The target is the DNA damage-inducible protein DinB from Deinococci, possibly a single domain of it.

Target sequence: MQIDLNDFYRRVKDTRAIVLNWLDTLPEGVFTREHPDFAFGSLCGIYSHIAKCYLVWVGNVGLGLPRPNLQVTSVAELREVFAQVDQVVQQALERFEGQDGPIHWTDASGEPCTFSRHWLILHPITHEFHHKGQALALARILGHPHPGNPDTDLVAP

Starting nanobody, numbered sequentially along the chain: QVQLVETGGGLVQAGGSLRLSCVASGGTFSILRMGWFRQAPGKERDFVAGIQWGDGITYYQDSVKGRFTISRDNAKNTVYLQMNSLKPEDTAVYYCKASVFESGGGYDWDDVWGRGTLVTVSS

Here is the predicted structure of the unmutated complex.
């Protein structure tokens, strides 16, 4: 049995929707509130970092799209950014279908490297779940634990 | 802050060998790749050899293929360049470069450069 990456990413999107809907319920100012013990500062910073990871690795490295320049200050803006992320990931899944070879890439300094197509898709996904855990911990520290299922599991159906 | 320190440069006669080392240290980071560049007098800095940290895939400039070998010690965050059958045209300042993910960094990697180590190959 092989993993259907389209179905997998759909479940990732649905899991993220649970978190985004919850972020919309937070009192004003909580989404952007800074905490010194978190590298990306705030819930906004963590989620901006998650989105940028997709756009860099899938978009720029995988598809050759321009590097992102994101300014996110609200959950509404974050949703727009993740709509862009979803389009980029869908584009990559379509282009990579049936392709076994690596992506060959050369940076601005002329240094070559290669990335597997699977890694380019999987890395931002696992990175998102890593940082989602940090975001839920930060929210709890700020006095806003996620209601209901604290694990925010990958959606089953 | 991640810092790179090169060692192993010096003067050697044509046909000789040198081994360069570069250690990455400072702060919390993970390495994506490390490599070597060189800059001869009056020339631009050129890629020489590189190694991907996870899978160990290596790359070489055509002019050094078969003569230079890049390797790594993951536990020591160290990359090596074994330079054999050296020629006068290999004379340059050799720079270490690392692409790293740092704690508190951006959403992708940062490139860090060493100060360089001089290799002089006499005829």
């Amino acid at each position: 049995m092989q993993i259907d990456l389209n179905d997998f990413y759909r479940r990732v999107k649905d899991t993220r929707a649970i978190v985004l809907n919850w972020l919309d319920t937070l009192p004003e100012g909580v989404f952007t509130r800074e905490h010194p013990d978190f590298a990306f500062g705030s819930l906004c910073g963590i989620y901006s970092h998650i989105a940028k990871c997709y756009l860099v690795w899938v978009g720029n490295v995988g598809l050759g799209l321009p590097r992102p320049n994101l300014q996110v200050t609200s959950v509404a803006e974050l949703r727009e950014v993740f709509a862009q992320v979803d389009q980029v990931v869908q584009q990559a899944l379509e282009r990579f279908e049936g392709q076994d070879g690596p992506i060959h890439w050369t940076d601005a300094s002329g240094e070559p490297c290669t990335f597997s197509r699977h890694w380019l898709i999987l890395h931002p996904i696992t990175h998102e779940f890593h940082h989602k855990g940090q975001a839920l911990a930060l929210a709890r520290i700020l006095g806003h634990p996620h209601p209901g299922n604290p694990d925010t599991d990958l959606v089953a159906p | 802050q991640v810092q790179l320190v090169e060692t192993g440069g010096g003067l050697v006669q044509a046909g000789g060998s040198l081994r360069l080392s570069c250690v990455a240290s400072g702060g919390t980071f993970s390495i994506l790749r490390m490599g070597w560049f060189r800059q001869a007098p009056g020339k631009e800095r050129d890629f020489v050899a590189g190694i991907q940290w996870g899978d160990g895939i290596t790359y070489y400039q055509d002019s050094v293929k078969g003569r230079f070998t890049i390797s790594r010690d993951n536990a020591k965050n160290t990359v090596y360049l074994q330079m054999n059958s050296l020629k006068p045209e290999d004379t340059a300042v050799y720079y270490c470069k690392a692409s790293v993910f740092e704690s508190g960094g951006g959403y992708d990697w940062d490139d860090v450069w060493g100060r360089g180590t001089l290799v002089t190959v006499s005829s």

All structures and binding outcomes here are computational estimates, and none has been measured.

## Mutant 1

G50D and Y59F in CDR2, with K97F and G105H in CDR3, are predicted to impair binding severely. In the starting design, the binder's K97 forms salt bridges with target D107 and E111 and a hydrogen bond to S109, while the binder's G50 lies beside that same glutamate. The mutant cannot be placed reliably, but removing a positive charge and adding a negative one plausibly suits this acidic patch poorly. The starting design remains the reference.

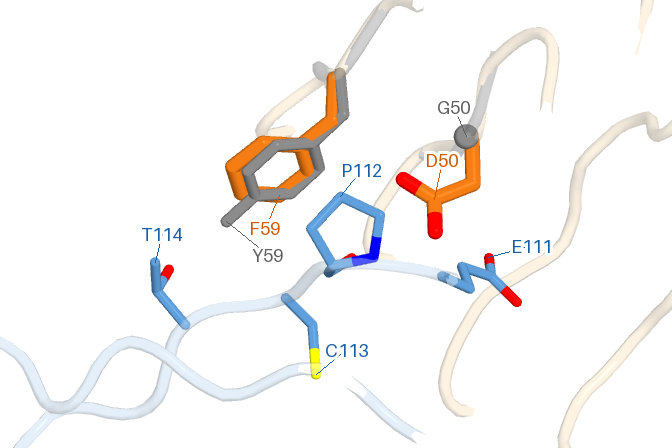
Y59F and G50D laid onto the reference pose near target E111, P112, C113 and T114, with old side chains gray, new ones orange and target residues blue. Each close-up shows one of several predicted models, with close polar atoms joined by dashes; the discussion ignores those that don't recur across predictions.

## Mutant 2

With L32F in CDR1 and Y107D, D108A and W109Y in CDR3, computed binding goes up. The binder's F32 rests against target W57 and F115, which leucine only grazed. The salt bridge to target R67 passes from binder position 108 to 107, replacing the tyrosine's packing against target H49, K52 and V56. The binder's A108 now meets target V56 and W57, and its Y109 keeps the contacts with target W57 and W105. Elsewhere, binder F101 reaches target W119, and the G106 backbone hydrogen-bonds to target K52.

The loop seems to match the surface better, with an acid facing the arginine and a methyl group facing the nonpolar helix, though no mutation can be credited alone. All four carry forward into the new reference.

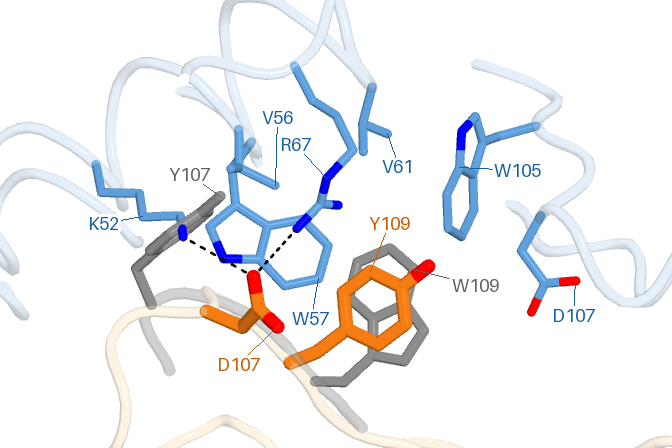
Y107D and W109Y among target K52, V56, W57, R67 and W105.

## Mutant 3

G105S in CDR3 is predicted to improve binding. The glycine brushed target F40, and the serine has no lasting target contact. Next door, the backbone hydrogen bond of binder G106 moves from target K52 to H49. Serine is less flexible than glycine, so it may act by shaping the loop. S105 joins the reference.

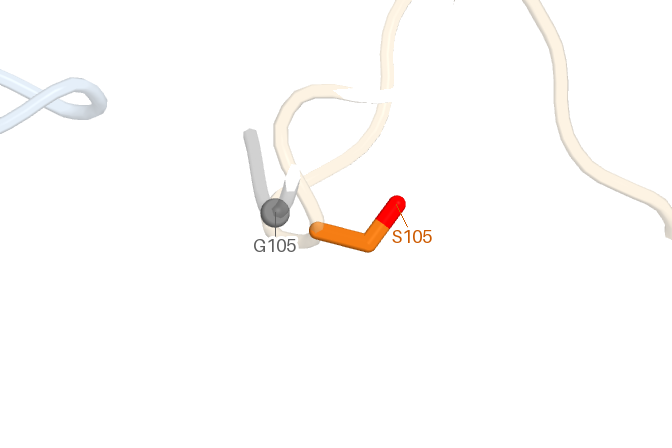
G105S, with no target residue near enough to be drawn.

## Mutant 4

The mutant with D55G in CDR2 and V100I in CDR3 is expected to be a stronger binder. Neither position touches the target consistently before or after, so the contacts do not explain the gain. Both mutations are kept in the reference.

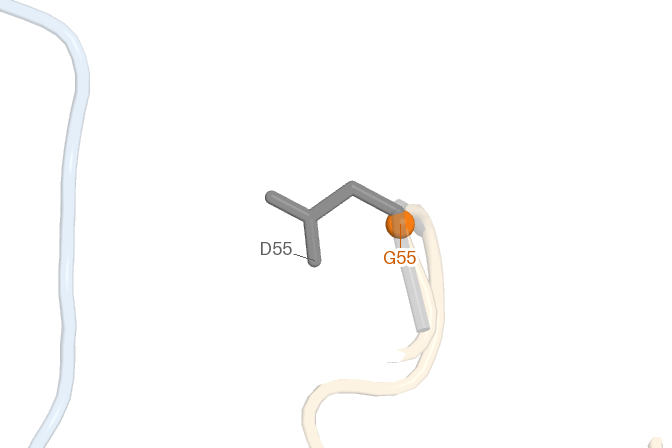
D55G, with no target residue within drawing range.

## Mutant 5

A108L in CDR3 makes the modelled interaction much weaker. Alanine sat against target V56 and W57, whereas leucine lies against H49, C53 and V56 and leaves the tryptophan. The backbone bond of binder G106 also slips back from target H49 to K52. The larger side chain probably displaces the loop along the helix, so extra hydrophobic bulk does not pay here. A108 stays.

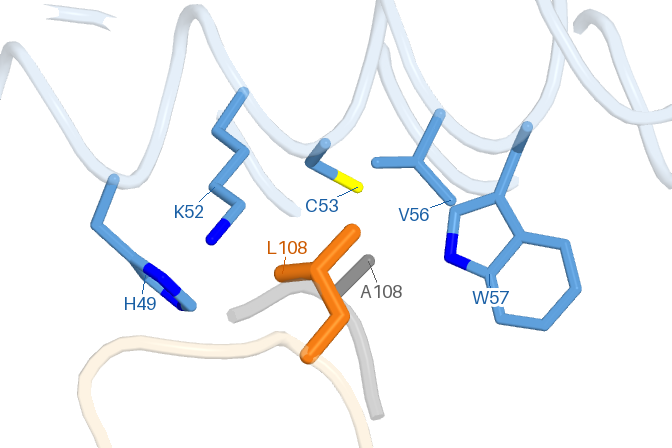
A108L beside target H49, K52, C53, V56 and W57.

## Mutant 6

Combining F32M and R33Y in CDR1, Q52L in CDR2 and G106S in CDR3 sends computed binding sharply down. In the reference, binder R33 pairs with target D107 and E111, binder Q52 hydrogen-bonds to the backbone of target T114, and binder F32 covers target W57, C113 and F115. No dependable pose emerges for the mutant. Tyrosine lacks arginine's charge and leucine lacks glutamine's amide, either of which could contribute. The reference is unchanged.

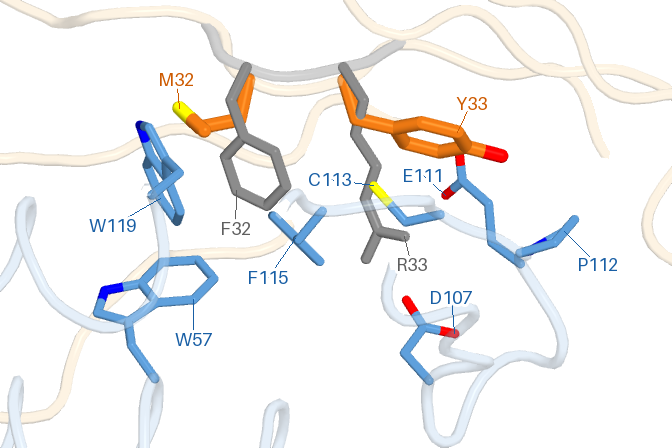
R33Y and F32M laid onto the reference pose near target W57, D107, E111, C113 and F115.

## Mutant 7

The F101V mutant, altered in CDR3, is predicted to bind worse. Phenylalanine lay against target W57 and W119, while valine makes no persistent contact, and the bond from binder G106 to target H49 disappears. A short, branched side chain apparently cannot reach the tryptophans as the ring does. F101 is retained.

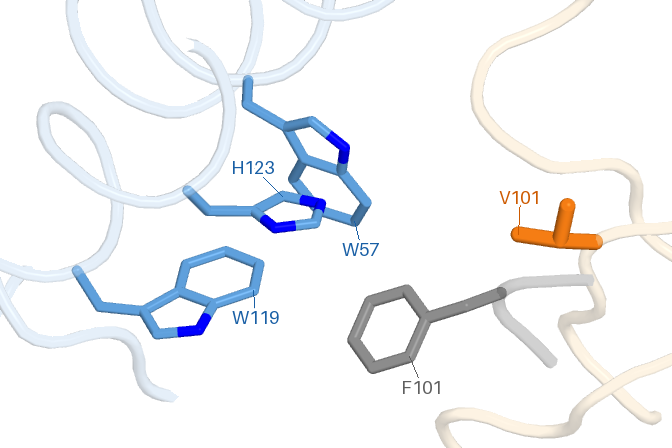
F101V with target W57, W119 and H123.

## Mutant 8

F101G and Y109P, both in CDR3, are predicted to impair binding greatly. They remove the rings that met target W57 and W119 from position 101, and target V56, W57 and W105 from position 109. The mutant's placement is uncertain. Lost aromatic packing is a likely cause, and glycine and proline may also distort the loop. Neither is kept.

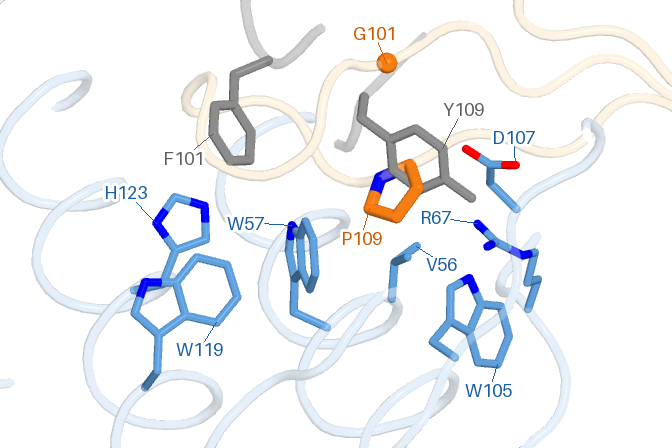
Y109P and F101G with target V56, W57, W105 and W119.

## Mutant 9

With Y109N alone in CDR3, the modelled interaction gets far weaker. Tyrosine spanned target V56, W57 and W105, but asparagine only skims target W105 and D107. Its neighbours shift too: binder F32 loses target W57, and binder A108 trades target V56 for W105. This suggests that the ring both covers a nonpolar surface and holds nearby residues in place. The reference keeps Y109.

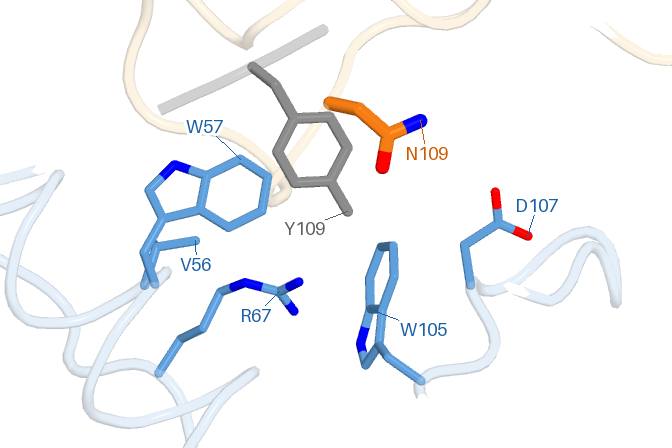
Y109N near target V56, W57, R67, W105 and D107.

## Mutant 10

D107L in the binder's CDR3 is expected to give a much weaker binder. The aspartate lay against target K52 and formed a salt bridge with R67, while leucine goes to target N69. Binder A108 leaves target W57 and meets P68, and binder F101 loses target W119. New backbone hydrogen bonds to target K52 and R67 do not make up the difference. The negative charge probably anchors the loop, and it stays in the reference.

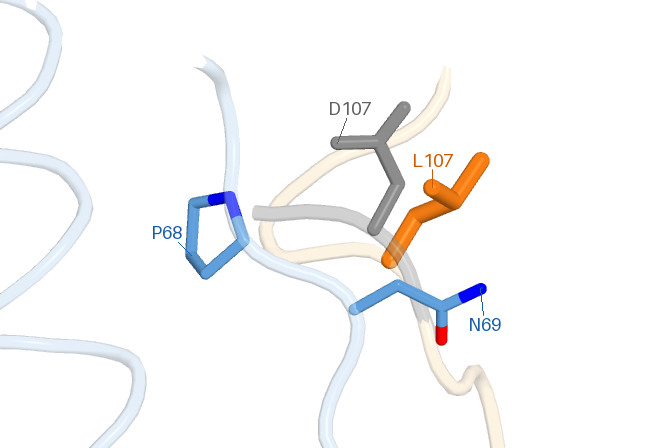
D107L near target P68 and N69, with the reference binder laid onto the new pose.

## Mutant 11

Computed binding falls steeply with F32Y in CDR1 and S103R in CDR3. Binder F32 occupied a nonpolar site formed by target W57, C113 and F115, and binder S103 lightly touched target F40. The added hydroxyl may be hard to bury, or the arginine hard to fit, but without a trustworthy pose the cause stays open. Both are dropped.

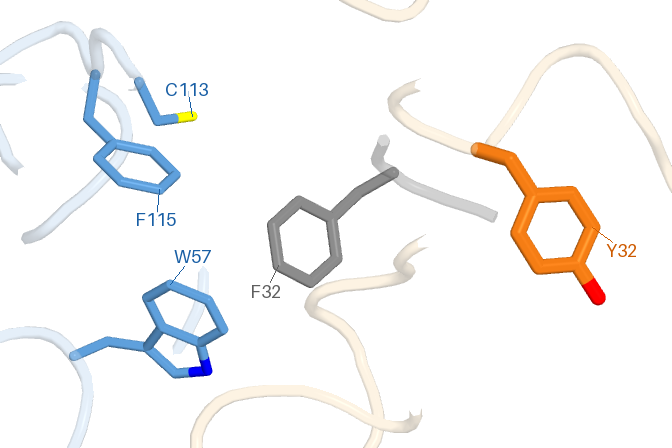
F32Y with target W57, C113 and F115.

## Mutant 12

The CDR3 mutant G106S, D107Y, A108D and Y109F is predicted to bind far worse. Binder Y107 lies along target H49, K52, C53 and V56, and the salt bridge to target R67 returns to position 108, much as in the starting design. Binder S106 hydrogen-bonds to target W57 and H127. However, binder F32 loses target W57 and binder F101 loses target W119, so the new contacts may come at the expense of more useful ones. The reference stands.

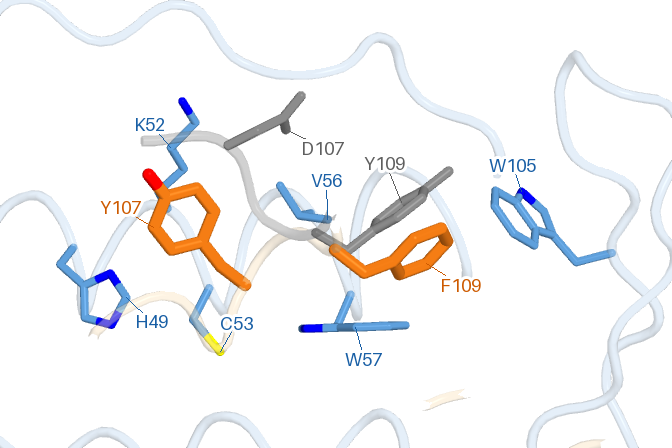
D107Y and Y109F near target H49, K52, V56, W57 and W105, with the reference binder laid onto the new pose.

## Mutant 13

R33H in CDR1 and F101L in CDR3 weaken the modelled interaction greatly. Histidine hydrogen-bonds to target E111 but lacks arginine's salt bridges to target D107 and E111, as fits a shorter, mostly neutral side chain. Leucine at 101, like valine, fails to hold target W57 and W119. Both losses could matter, and neither mutation carries forward.

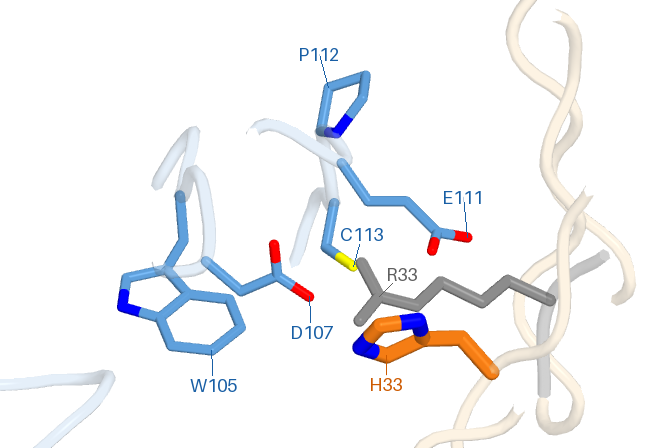
R33H with target W105, D107, E111, P112 and C113.

## Mutant 14

F101W with S103A, both in CDR3, is expected to be a far weaker binder. The tryptophan keeps target W57 but meets F115 in place of W119, and the alanine gives up a faint contact with target F40. Binder R33 also loses its hydrogen bond to the backbone of target E111. The larger ring may not fit where phenylalanine does, although its effect is not isolated. The reference is retained.

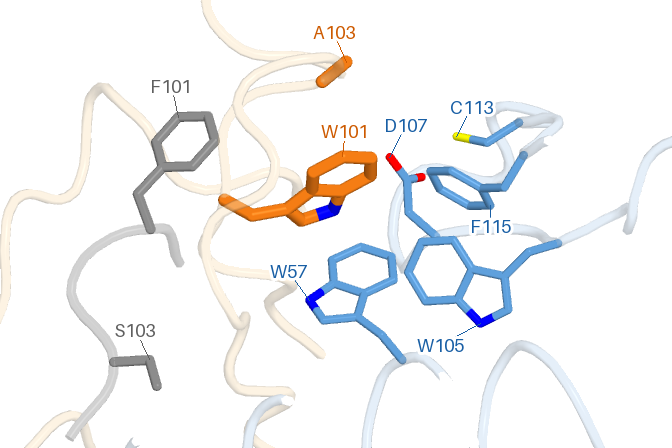
F101W and S103A with target W57, W105, C113 and F115, the reference binder laid onto the new pose.

## Mutant 15

F32L in CDR1 and D107Y, A108D and Y109W in CDR3 undo the mutations of mutant 2, and computed binding drops a long way. Binder L32 only grazes target F115, and binder W109 holds only target W57. Binder Y107 spreads along the target helix from H49 to W57, but D108 finds no stable partner, so the bridge to target R67 is gone. Binder F101 again loses target W119. The earlier set appears to remain valuable in this background and is kept.

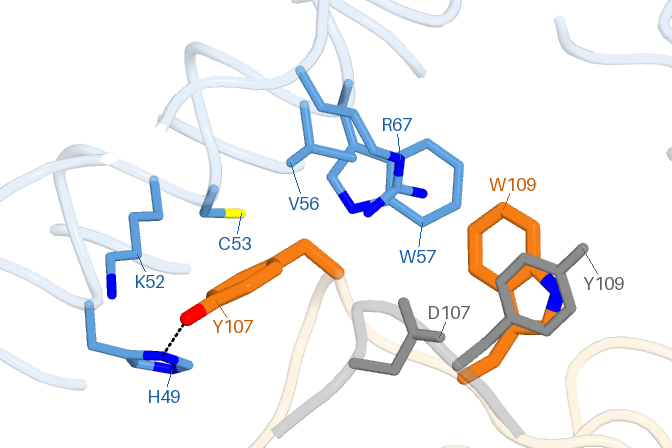
D107Y and Y109W near target H49, K52, V56, W57 and R67, with the reference binder laid onto the new pose.

## Mutant 16

Y59E in CDR2 and S103E in CDR3 are predicted to impair binding heavily. The tyrosine lay over target P112 and C113 and hydrogen-bonded to T114, whereas glutamate keeps only P112. Binder E103 merely brushes target A39 and F40. Hydrogen bonds from binder R33 to the target E111 backbone and from binder G106 to target H49 also go. Losing the ring and adding acid near an acidic strand may both be costly, and neither mutation is adopted.

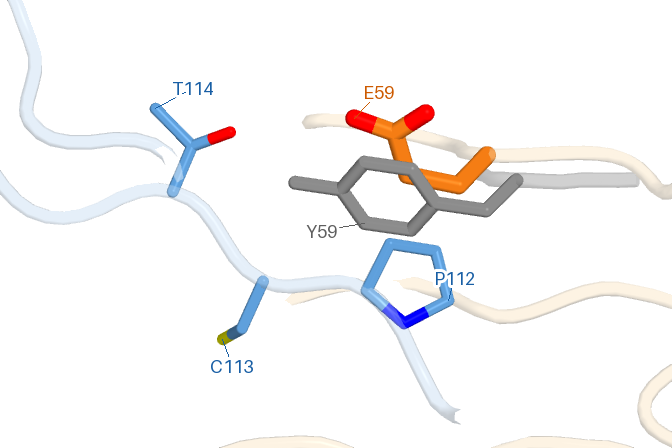
Y59E beside target P112, C113 and T114.

## Mutant 17

With G106E and Y109R in CDR3, the nanobody is predicted to bind much worse. Binder G106 made a backbone bond to target H49, and binder Y109 covered target V56, W57 and W105. The new contacts cannot be assigned with confidence, but long charged side chains seem ill suited to a close backbone approach and a nonpolar patch. The reference holds.

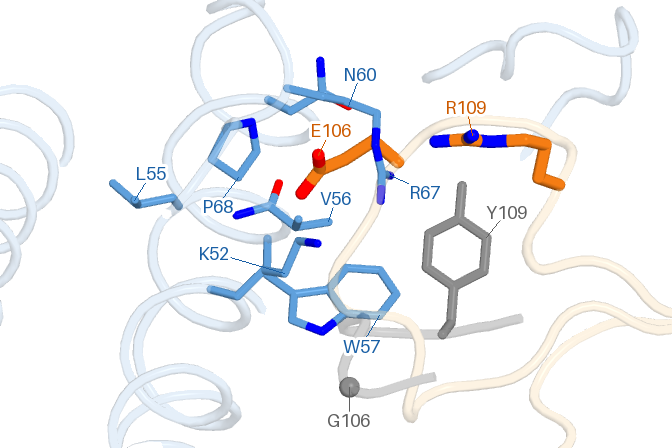
Y109R and G106E laid onto the reference pose near target K52, V56, W57, N60 and R67.

## Mutant 18

The modelled interaction gets weaker with R33L in CDR1, T58I in CDR2, and G106S and Y109F in CDR3. Binder L33 touches target E111 and C113 but cannot form salt bridges, and position 58 stays out of contact. The backbone bond from position 106 moves from target H49 to K52, while binder F109 keeps target W57 and loses V56 and W105. The contacts do not explain why this loss is milder than in other mutants lacking R33. None of these mutations is kept.

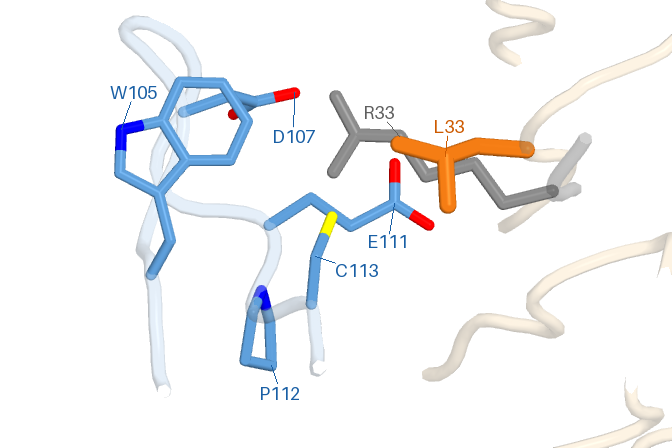
R33L with target W105, D107, E111, P112 and C113.

## The design and the target's preferences

The best design overall is mutant 4, which is predicted to bind far better than the start. It carries L32F, D55G, V100I, G105S, Y107D, D108A and W109Y.

Final sequence: QVQLVETGGGLVQAGGSLRLSCVASGGTFSIFRMGWFRQAPGKERDFVAGIQWGGGITYYQDSVKGRFTISRDNAKNTVYLQMNSLKPEDTAVYYCKASIFESGSGDAYDDVWGRGTLVTVSS

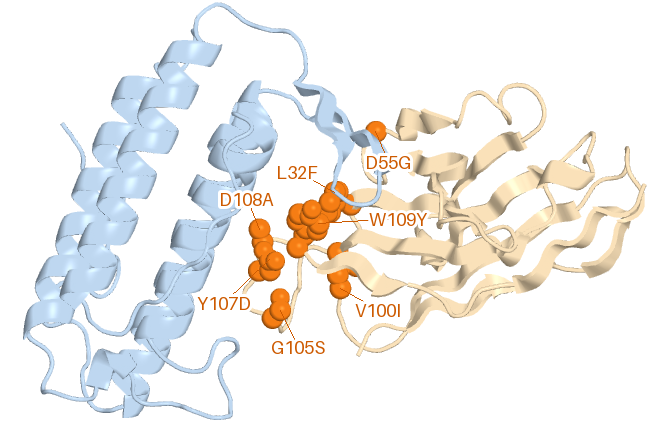
The whole final complex, with the target pale blue, the binder pale orange and side chains that differ from the start as orange spheres.

The predictions favor a closely fitted nonpolar cluster around target W57, made of binder F32, F101, A108 and Y109. Single mutations support an aromatic ring over valine at 101 and over asparagine at 109, and alanine over leucine at 108. Greater size is no general remedy, since mutants containing Y32 or W101 also fare poorly, though alongside other changes.

They also favor complementary charges. An aspartate at binder position 107 suits target K52 and R67, while binder R33 and K97 suit target D107 and E111. Only the aspartate's contribution is isolated by a single mutation. Along the target strand from E111 to T114, binder Y59 and Q52 supply packing and hydrogen bonds, with framework F37 and F47 alongside. Binder D111 remains close to the like charge of target D107, and replacing it is untested.

Finally, the predictions favor keeping binder S105, the G55 and I100 pair, and the G106 backbone against target H49. They argue against trading the interface rings for small or charged residues, removing the paired charges, or adding acids near target E111. New CDR3 contacts deserve suspicion when they pull the binder's rings away from target W57 and W119.